Side-chain swaps in a minibinder against a Microbacterium macro domain-containing protein

The target is a macro domain-containing protein from Microbacterium.

Target sequence: MQTELTLAHVDRDITTIPVDAIVNPWNRNFVPRWLLMPGGVSGALKRKTGPEPWQDLARHGMLDLGQAVTTSAGALPTAKALIHVAGLTVMWKATPESVRLSTVNAVAEARAHGFRSLAIPLIGAGHGGLTAEESRTEILRALDPTAPLHVIVVEHTP

Starting minibinder sequence: SKEAIRKARREFIAVVNRLIYERYGVKLDDPEVKRRSEALLDLPIPEFMHKLVDVLKEFSGLSDAQLEEVFVEAHKELQQ

A model of the two together, with the target as the first chain:
């Protein structure tokens, strides 16, 4: 029985990891769909889930920085849900605070849905302007060590 | 298509430039602004946004916070 937070670090394609929820490192849901072509983790997820989770996400409109929204995982067989986090400002930049807020809110979403495992990519690393180490540090600082949740930090870049 | 993306990006830039003028009284009419903005139209989204912010800061003098408010408003306008 899990009574506290447990951690693993992996370097593999996040879409292949069996978990209850996968965090999608998203933006504030800001750019018109025809302008935005998802790359990286979001693109990999979309290719495997199909369109339904993204249609649901689109109905939420623009998100607050760090906001988390849960959708189904669509056709992706390795997860029950996606937790989309608005980790990037409208200027396509991540900050230590946006990573912390995104992590806190993703964990809160996972707990509210009764999920026991969560895969988190390095939010804001690369295109968001943070190094992998900066992102990892902020994610780990934001985790509640008393949460009964297995968190897998995914170090792989797609 | 490439042309559709360029058109959408020009539209975004035009809205941003208009909002900067309306809110802060700064006209971005220096030919260098147009030249540098046109050079960004084919970049991947992260690079496009980052470099556009650099151009806007240089020629407007606005802070990151001021530009963020403008970008939020521009996005809302273009969602309709």
């Amino acid at each position: 029985m899990q009574t506290e937070l447990t951690l693993a670090h992996v370097d593999r394609d996040i879409t292949t990891i069996p978990v209850d929820a996968i965090v999608n490192p998203w933006n504030r849901n800001f750019v018109p769909r025809w302008l935005l072509m998802p790359g990286g983790v979001s693109g990999a997820l979309k290719r495997k889930t199909g369109p339904e989770p993204w249609q649901d996400l689109a109905r939420h409109g623009m998100l607050d920085l760090g906001q988390a929204v849960t959708t189904s995982a669509g056709a992706l067989p390795t997860a029950k849900a996606l937790i989309h986090v608005a980790g990037l400002t409208v200027m396509w930049k991540a900050t230590p605070e946006s990573v912390r807020l995104s992590t806190v809110n993703a964990v809160a979403e996972a707990r509210a849905h009764g999920f026991r495992s969560l895969a988190i990519p390095l939010i804001g690393a690369g295109h968001g302007g943070l190094t992998a180490e900066e992102s990892r540090t902020e994610i780990l600082r934001a985790l509640d060590p008393t949460a009964p949740l297995h968190v897998i930090v995914v170090e792989h870049t797609p | 298509s490439k042309e559709a993306i360029r058109k959408a990006r020009r539209e975004f830039i035009a809205v941003v430039n208009r909002l900067i003028y309306e809110r802060y009284g700064v006209k971005l009419d220096d030919p260098e602004v147009k030249r540098r903005s046109e050079a960004l139209l084919d970049l991947p989204i992260p690079e496009f946004m980052h470099k556009l912010v650099d151009v806007l800061k240089e020629f407007s003098g606005l802070s990151d916070a001021q530009l963020e408010e403008v970008f939020v408003e521009a996005h809302k306008e273009l969602q309709q």

All structures and changes in binding described here are computed predictions, and none has been confirmed by measurement.

Design 1. With the L67M swap, the design is predicted to match the starting sequence, which is the current lead, as a binder of the target. Leu67, in helix 4 of the binder, only grazes the target's Met91. The longer, more flexible methionine packs against that residue, and the binder's Ile5 also gains contact with the target's Leu36. The added packing brings no evident advantage, and Leu67 stays.

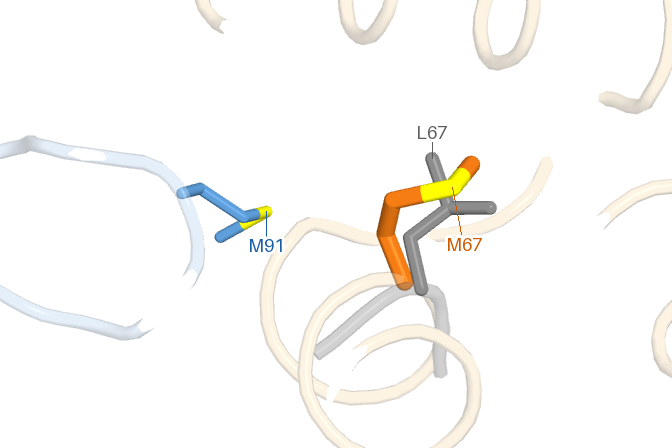
The L67M swap beside the target's Met91, with the old side chain in gray, the new one in orange and the target residue in blue. Here and below, any dashes link polar atoms that lie close in one sampled model; the description keeps to bonds found in a majority of the models.

Design 2. With H75A, the modelled hold of the binder on the target tightens. His75 in helix 4 lies against the target's Phe30, Val31 and Met62, whereas alanine keeps only the contact with Phe30 in this model. A plausible inference is that the bulky, polar imidazole fits this nonpolar loop surface poorly, so that a methyl group serves better despite touching less of it. This design becomes the current lead.

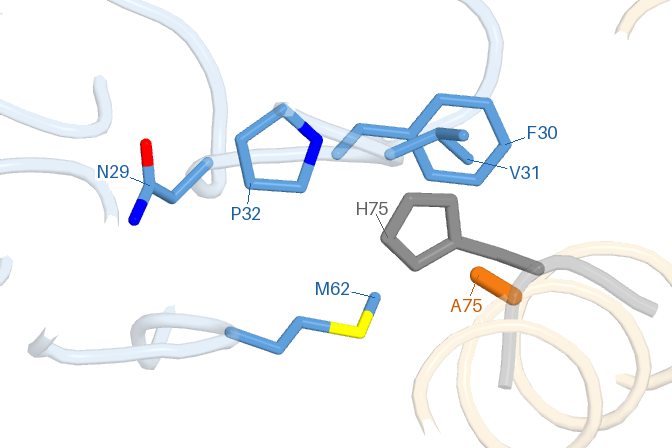
The H75A swap with the target's Asn29, Phe30, Val31, Pro32 and Met62.

Design 3. There is reason to expect that F71M makes binding to the target neither stronger nor weaker. Phe71 in helix 4 rests on the target's loop residues Val90 and Met91, and methionine reaches both as well. An aromatic ring therefore appears dispensable here when another large nonpolar side chain takes its place. The current lead keeps Phe71.

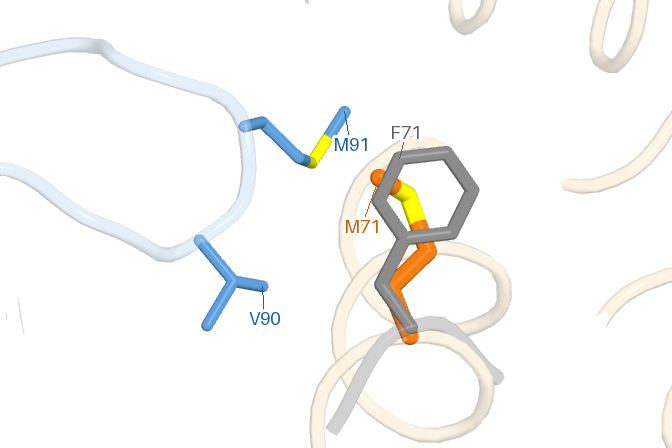
The F71M swap with the target's Val90 and Met91.

Design 4. With F12P in place, predicted binding falls sharply. Phe12 in helix 1 packs against the target's Phe30, while proline makes no lasting contact with the target. Proline also lacks the backbone amide hydrogen that helical hydrogen bonding requires, so the loss may reflect a distorted helix as well as the missing aromatic contact. This design cannot separate the two effects, and the swap is dropped.

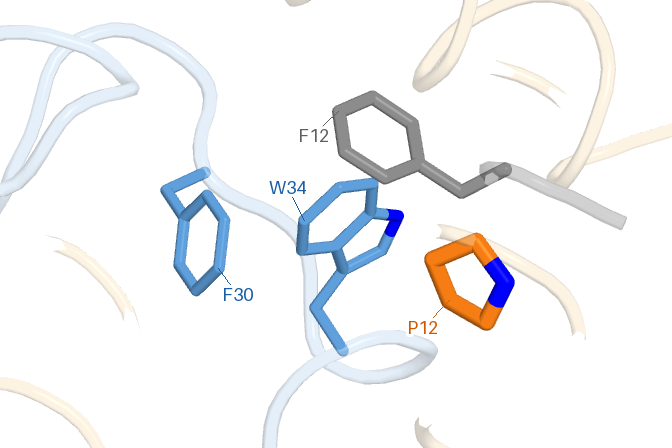
The F12P swap with the target's Phe30 and Trp34.

Design 5. If Q79P is introduced, the resulting design is expected to bind about as well as the current lead. Gln79, at the end of helix 4, brushes the target's Asn29, Phe30, Val31 and Met62. With proline, these light contacts give way to a backbone hydrogen bond with the target's Arg33. Proline is probably tolerated because there is little helix left to disrupt so near the binder's C-terminus. Gln79 is retained.

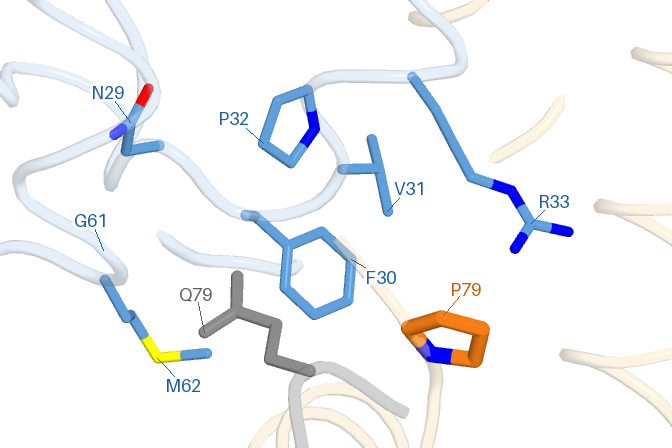
The Q79P swap with the target's Asn29 to Arg33, Gly61 and Met62.

Design 6. With P46M, the binder's hold on the target is predicted to loosen greatly. Pro46 in helix 3 sits against the target's Trp92 and His127, and methionine touches the same residues, so the contacts alone do not explain the loss. The compact, rigid proline ring may fit these aromatic side chains better, or it may set the local shape of the binder's backbone. Pro46 stays.

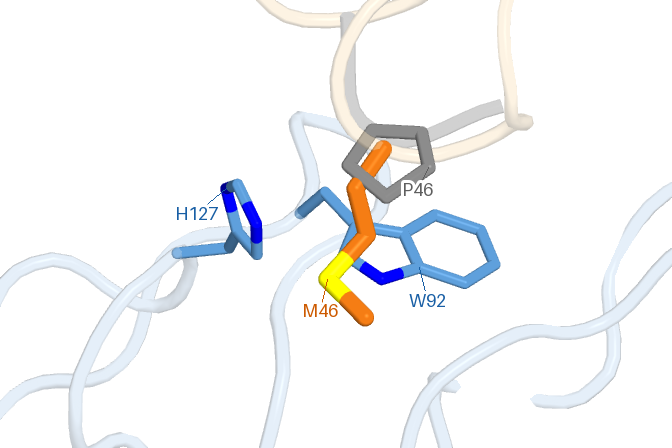
The P46M swap with the target's Trp92 and His127.

Design 7. The L78I swap is expected to make binding neither stronger nor weaker. Leu78 in helix 4 has no persistent contact with the target, and neither does its isomer isoleucine. Elsewhere, the binder's Glu68 gains packing against the target's Thr89, without apparent benefit. The current lead is unchanged.

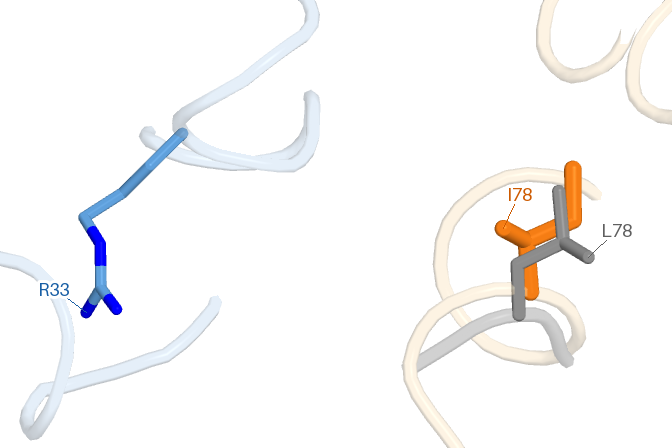
The L78I swap with the target's Arg33.

Design 8. With A75E in place, computed binding falls. Glutamate keeps the contact that Ala75 in helix 4 makes with the target's Phe30 and extends to its Pro32, while the binder's Glu68 gains contact with the target's Val90. The likely cost is that of moving a charged group out of water and against a nonpolar patch. Both histidine and glutamate fare worse than alanine here, which suggests a preference for a small, nonpolar side chain. Ala75 is kept.

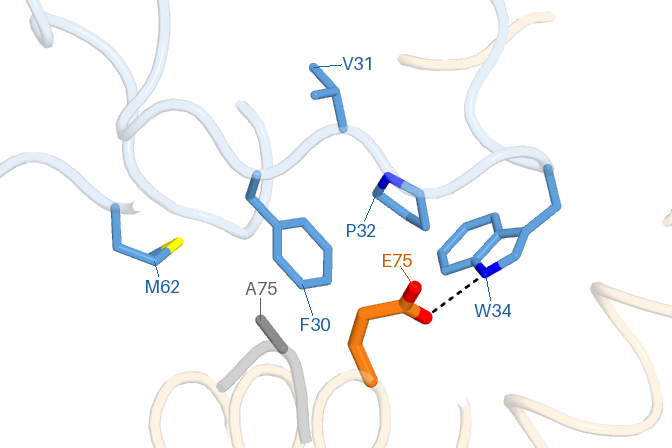
The A75E swap with the target's Phe30, Val31, Pro32, Trp34 and Met62.

Design 9. If L78M goes ahead, the new design is predicted to equal the current lead as a binder. Methionine at this helix 4 position just reaches the target's Trp34, where leucine makes no stable contact. Such a glancing touch from a flexible chain seems too slight to matter, and the swap is not carried forward.

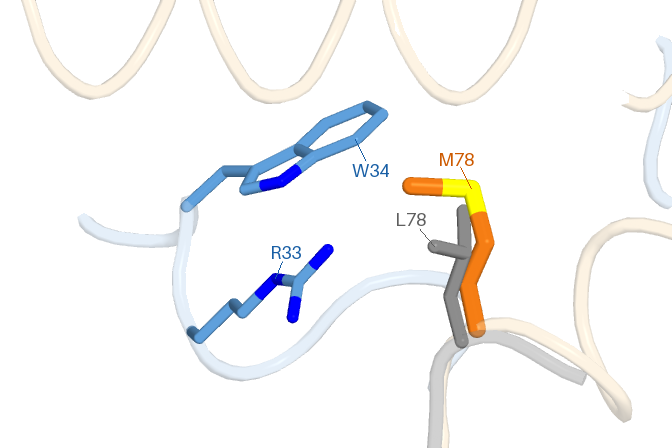
The L78M swap with the target's Arg33 and Trp34.

Design 10. With E11Y, the modelled grip of the binder on the target loosens. Neither glutamate nor tyrosine at this helix 1 position stays in contact with the target, so direct contacts offer no explanation. Removing the negative charge may weaken a longer-range attraction to the target or disturb charge pairing within the binder, but both ideas are conjecture. Glu11 remains.

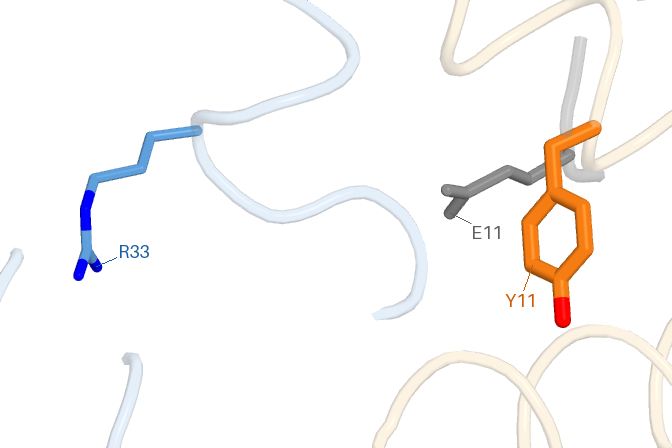
The E11Y swap with the target's Arg33.

Design 11. There is reason to expect that V72E makes binding to the target stronger. Val72 in helix 4 lies against the target's Met62 and Val90. Glutamate gives up the Met62 contact, keeps the one with Val90 and forms a salt bridge with the target's Arg28, while the binder's Gln79 gains packing against the target's Phe30. Glutamate probably suits this mixed site because its methylene groups can rest on nonpolar surface while its carboxylate meets a positive charge. This design, carrying H75A and V72E, becomes the current lead.

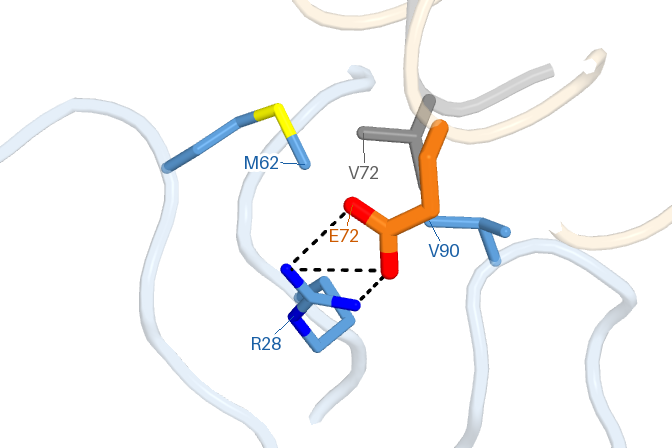
The V72E swap with the target's Arg28, Met62 and Val90.

Design 12. With I45M in place, predicted binding stays level. In the current lead, Ile45 in helix 3 contacts the target's Val31, Trp34, Leu36 and Trp92. Methionine keeps all of these except Val31, and the binder's His50 gains packing against the target's Lys93. This hydrophobic surface appears to accept either a branched or an unbranched chain of similar size. Ile45 is retained.

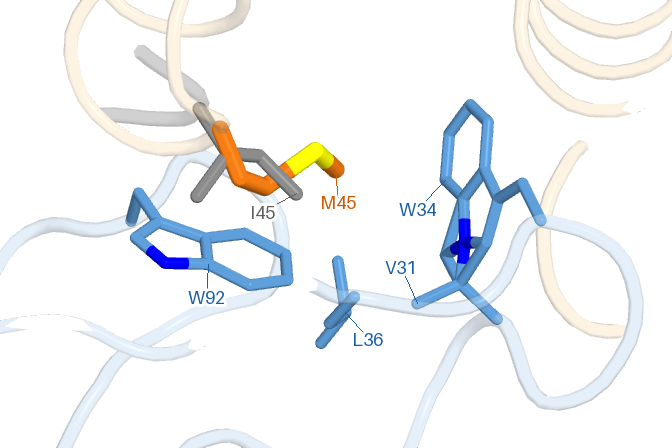
The I45M swap with the target's Val31, Trp34, Leu36 and Trp92.

Design 13. If A4L is made, the design is expected to be on a par with the current lead. Ala4 in helix 1 has no lasting contact with the target, and leucine only skims the target's Arg33. The binder's His50 gains contact with the target's Lys93, while the binder's Gln79 loses a hydrogen bond to the backbone of the target's Phe30. These shifts may be minor or may offset each other, and Ala4 stays.

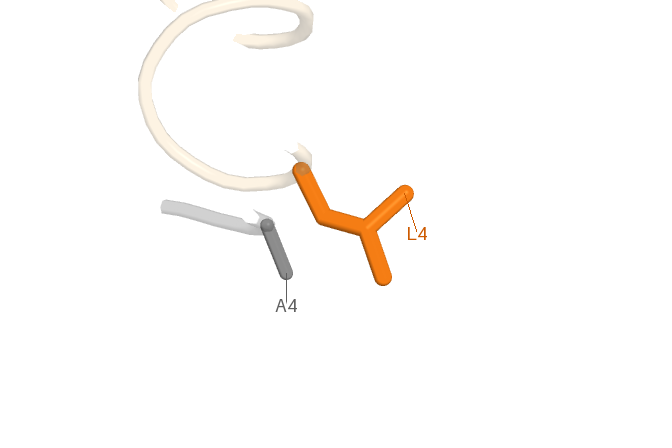
The A4L swap, with no target residue near enough to be drawn.

Design 14. With L78Y, the hold of the binder on the target is predicted to tighten. Leu78 in helix 4 makes no stable target contact, whereas tyrosine lightly touches the target's Phe30 and Val31. The binder's Lys76 also comes to rest against the target's Met62. Since isoleucine and methionine bring no gain at position 78, the larger aromatic side chain may help by reaching this loop or by adjusting how the helix sits, although such faint contacts explain the result only in part. This design becomes the current lead, adding L78Y to H75A and V72E.

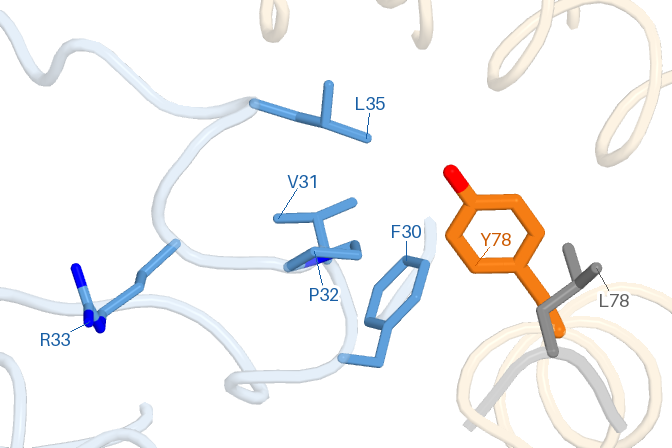
The L78Y swap with the target's Phe30, Val31, Pro32, Arg33 and Leu35.

Design 15. The E72V swap is expected to make binding to the target much weaker. Restoring the starting valine in helix 4 preserves the contact with the target's Val90 but removes the salt bridge to its Arg28. The binder's Glu68 also loses its packing against the target's Met91. Glutamate thus outperforms valine with either leucine or tyrosine at binder position 78, which supports the inference that the charge pair matters. Glu72 is kept.

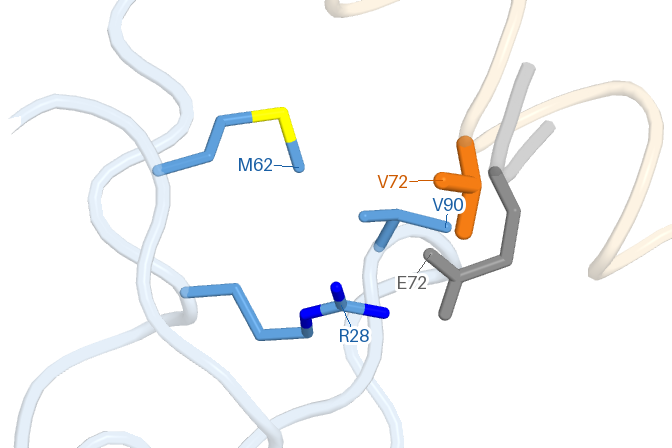
The E72V swap with the target's Arg28, Met62 and Val90.

Design 16. With F71V in place, modelled binding falls. Valine at this helix 4 position still touches the target's Val90 and Met91, as phenylalanine does, so the contact partners do not account for the difference. Given that methionine is tolerated, valine may be too short to fill the space, or its branching next to the backbone may suit the helix less well. Phe71 stays.

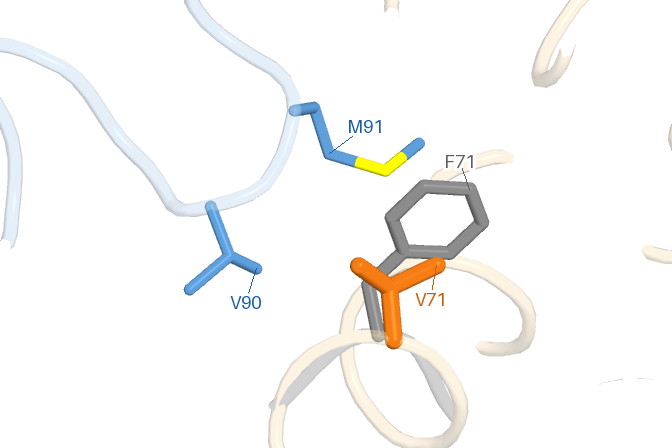
The F71V swap with the target's Val90 and Met91.

Design 17. If A8S goes ahead, the design is predicted to match the current lead as a binder of the target. Ala8 in helix 1 has no persistent target contact in the current lead, and serine only brushes the target's Trp34. The added hydroxyl shows no hydrogen bond to the target, and the swap is not adopted.

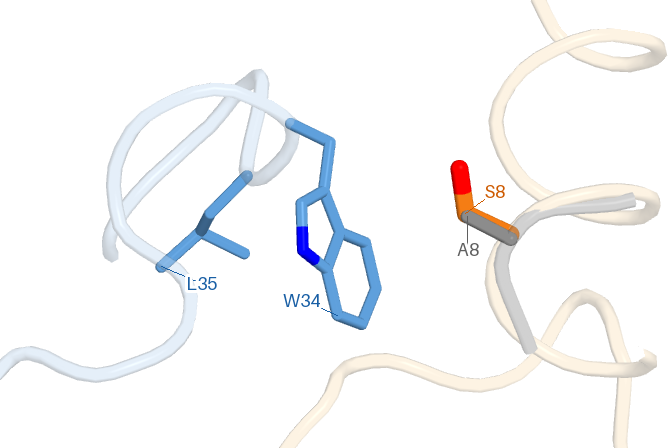
The A8S swap with the target's Trp34 and Leu35.

The best design overall is design 14, which carries V72E, H75A and L78Y, all in helix 4. It is predicted to bind far better than the starting minibinder, and its interface is modelled with confidence.

Final minibinder sequence: SKEAIRKARREFIAVVNRLIYERYGVKLDDPEVKRRSEALLDLPIPEFMHKLVDVLKEFSGLSDAQLEEVFEEAAKEYQQ

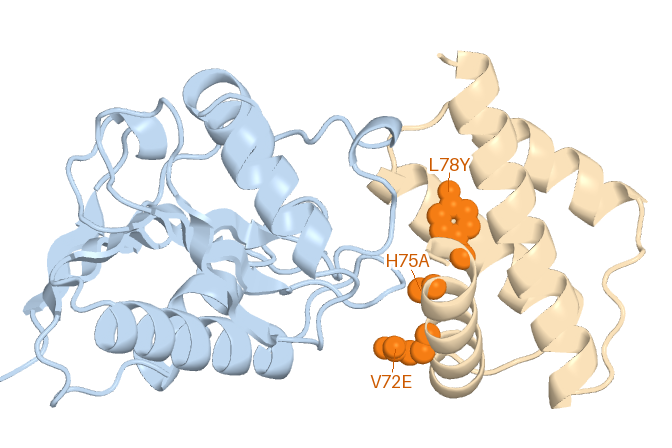
The whole final complex, with the target in pale blue, the binder in pale orange and the side chains changed by V72E, H75A and L78Y as orange spheres.

Against this target, the predictions favor a binder that covers a largely hydrophobic set of loops with nonpolar side chains. From the binder's helix 3, Ile45, Pro46, Met49 and His50 gather around the target's Trp92, with His50 also hydrogen bonding to its backbone. The binder's Val53, Glu68 and Phe71 cover the target's Met91. The binder's Phe12, Met49 and Ala75 meet the target's Phe30, and in the final model its Ala75 and Lys76 lie against the target's Met62. Binder positions 49, 50, 53, 68 and 76 are not varied, so their roles rest on the modelled structure alone.

Among the binder positions that are varied, the predictions favor glutamate at 72 to pair with the target's Arg28, a small nonpolar residue at 75 and tyrosine at 78. They also favor a large hydrophobic side chain at 71, either isoleucine or methionine at 45, and keeping Pro46, Phe12 and Glu11. They disfavor proline at 12, methionine at 46 and valine at 72 most strongly, followed by valine at 71, histidine or glutamate at 75 and tyrosine at 11. Extra contacts alone do not reliably improve predicted binding, and the surroundings of a side chain appear to matter more: glutamate is favored beside the target's Arg28 but disfavored against its nonpolar Phe30 and Pro32.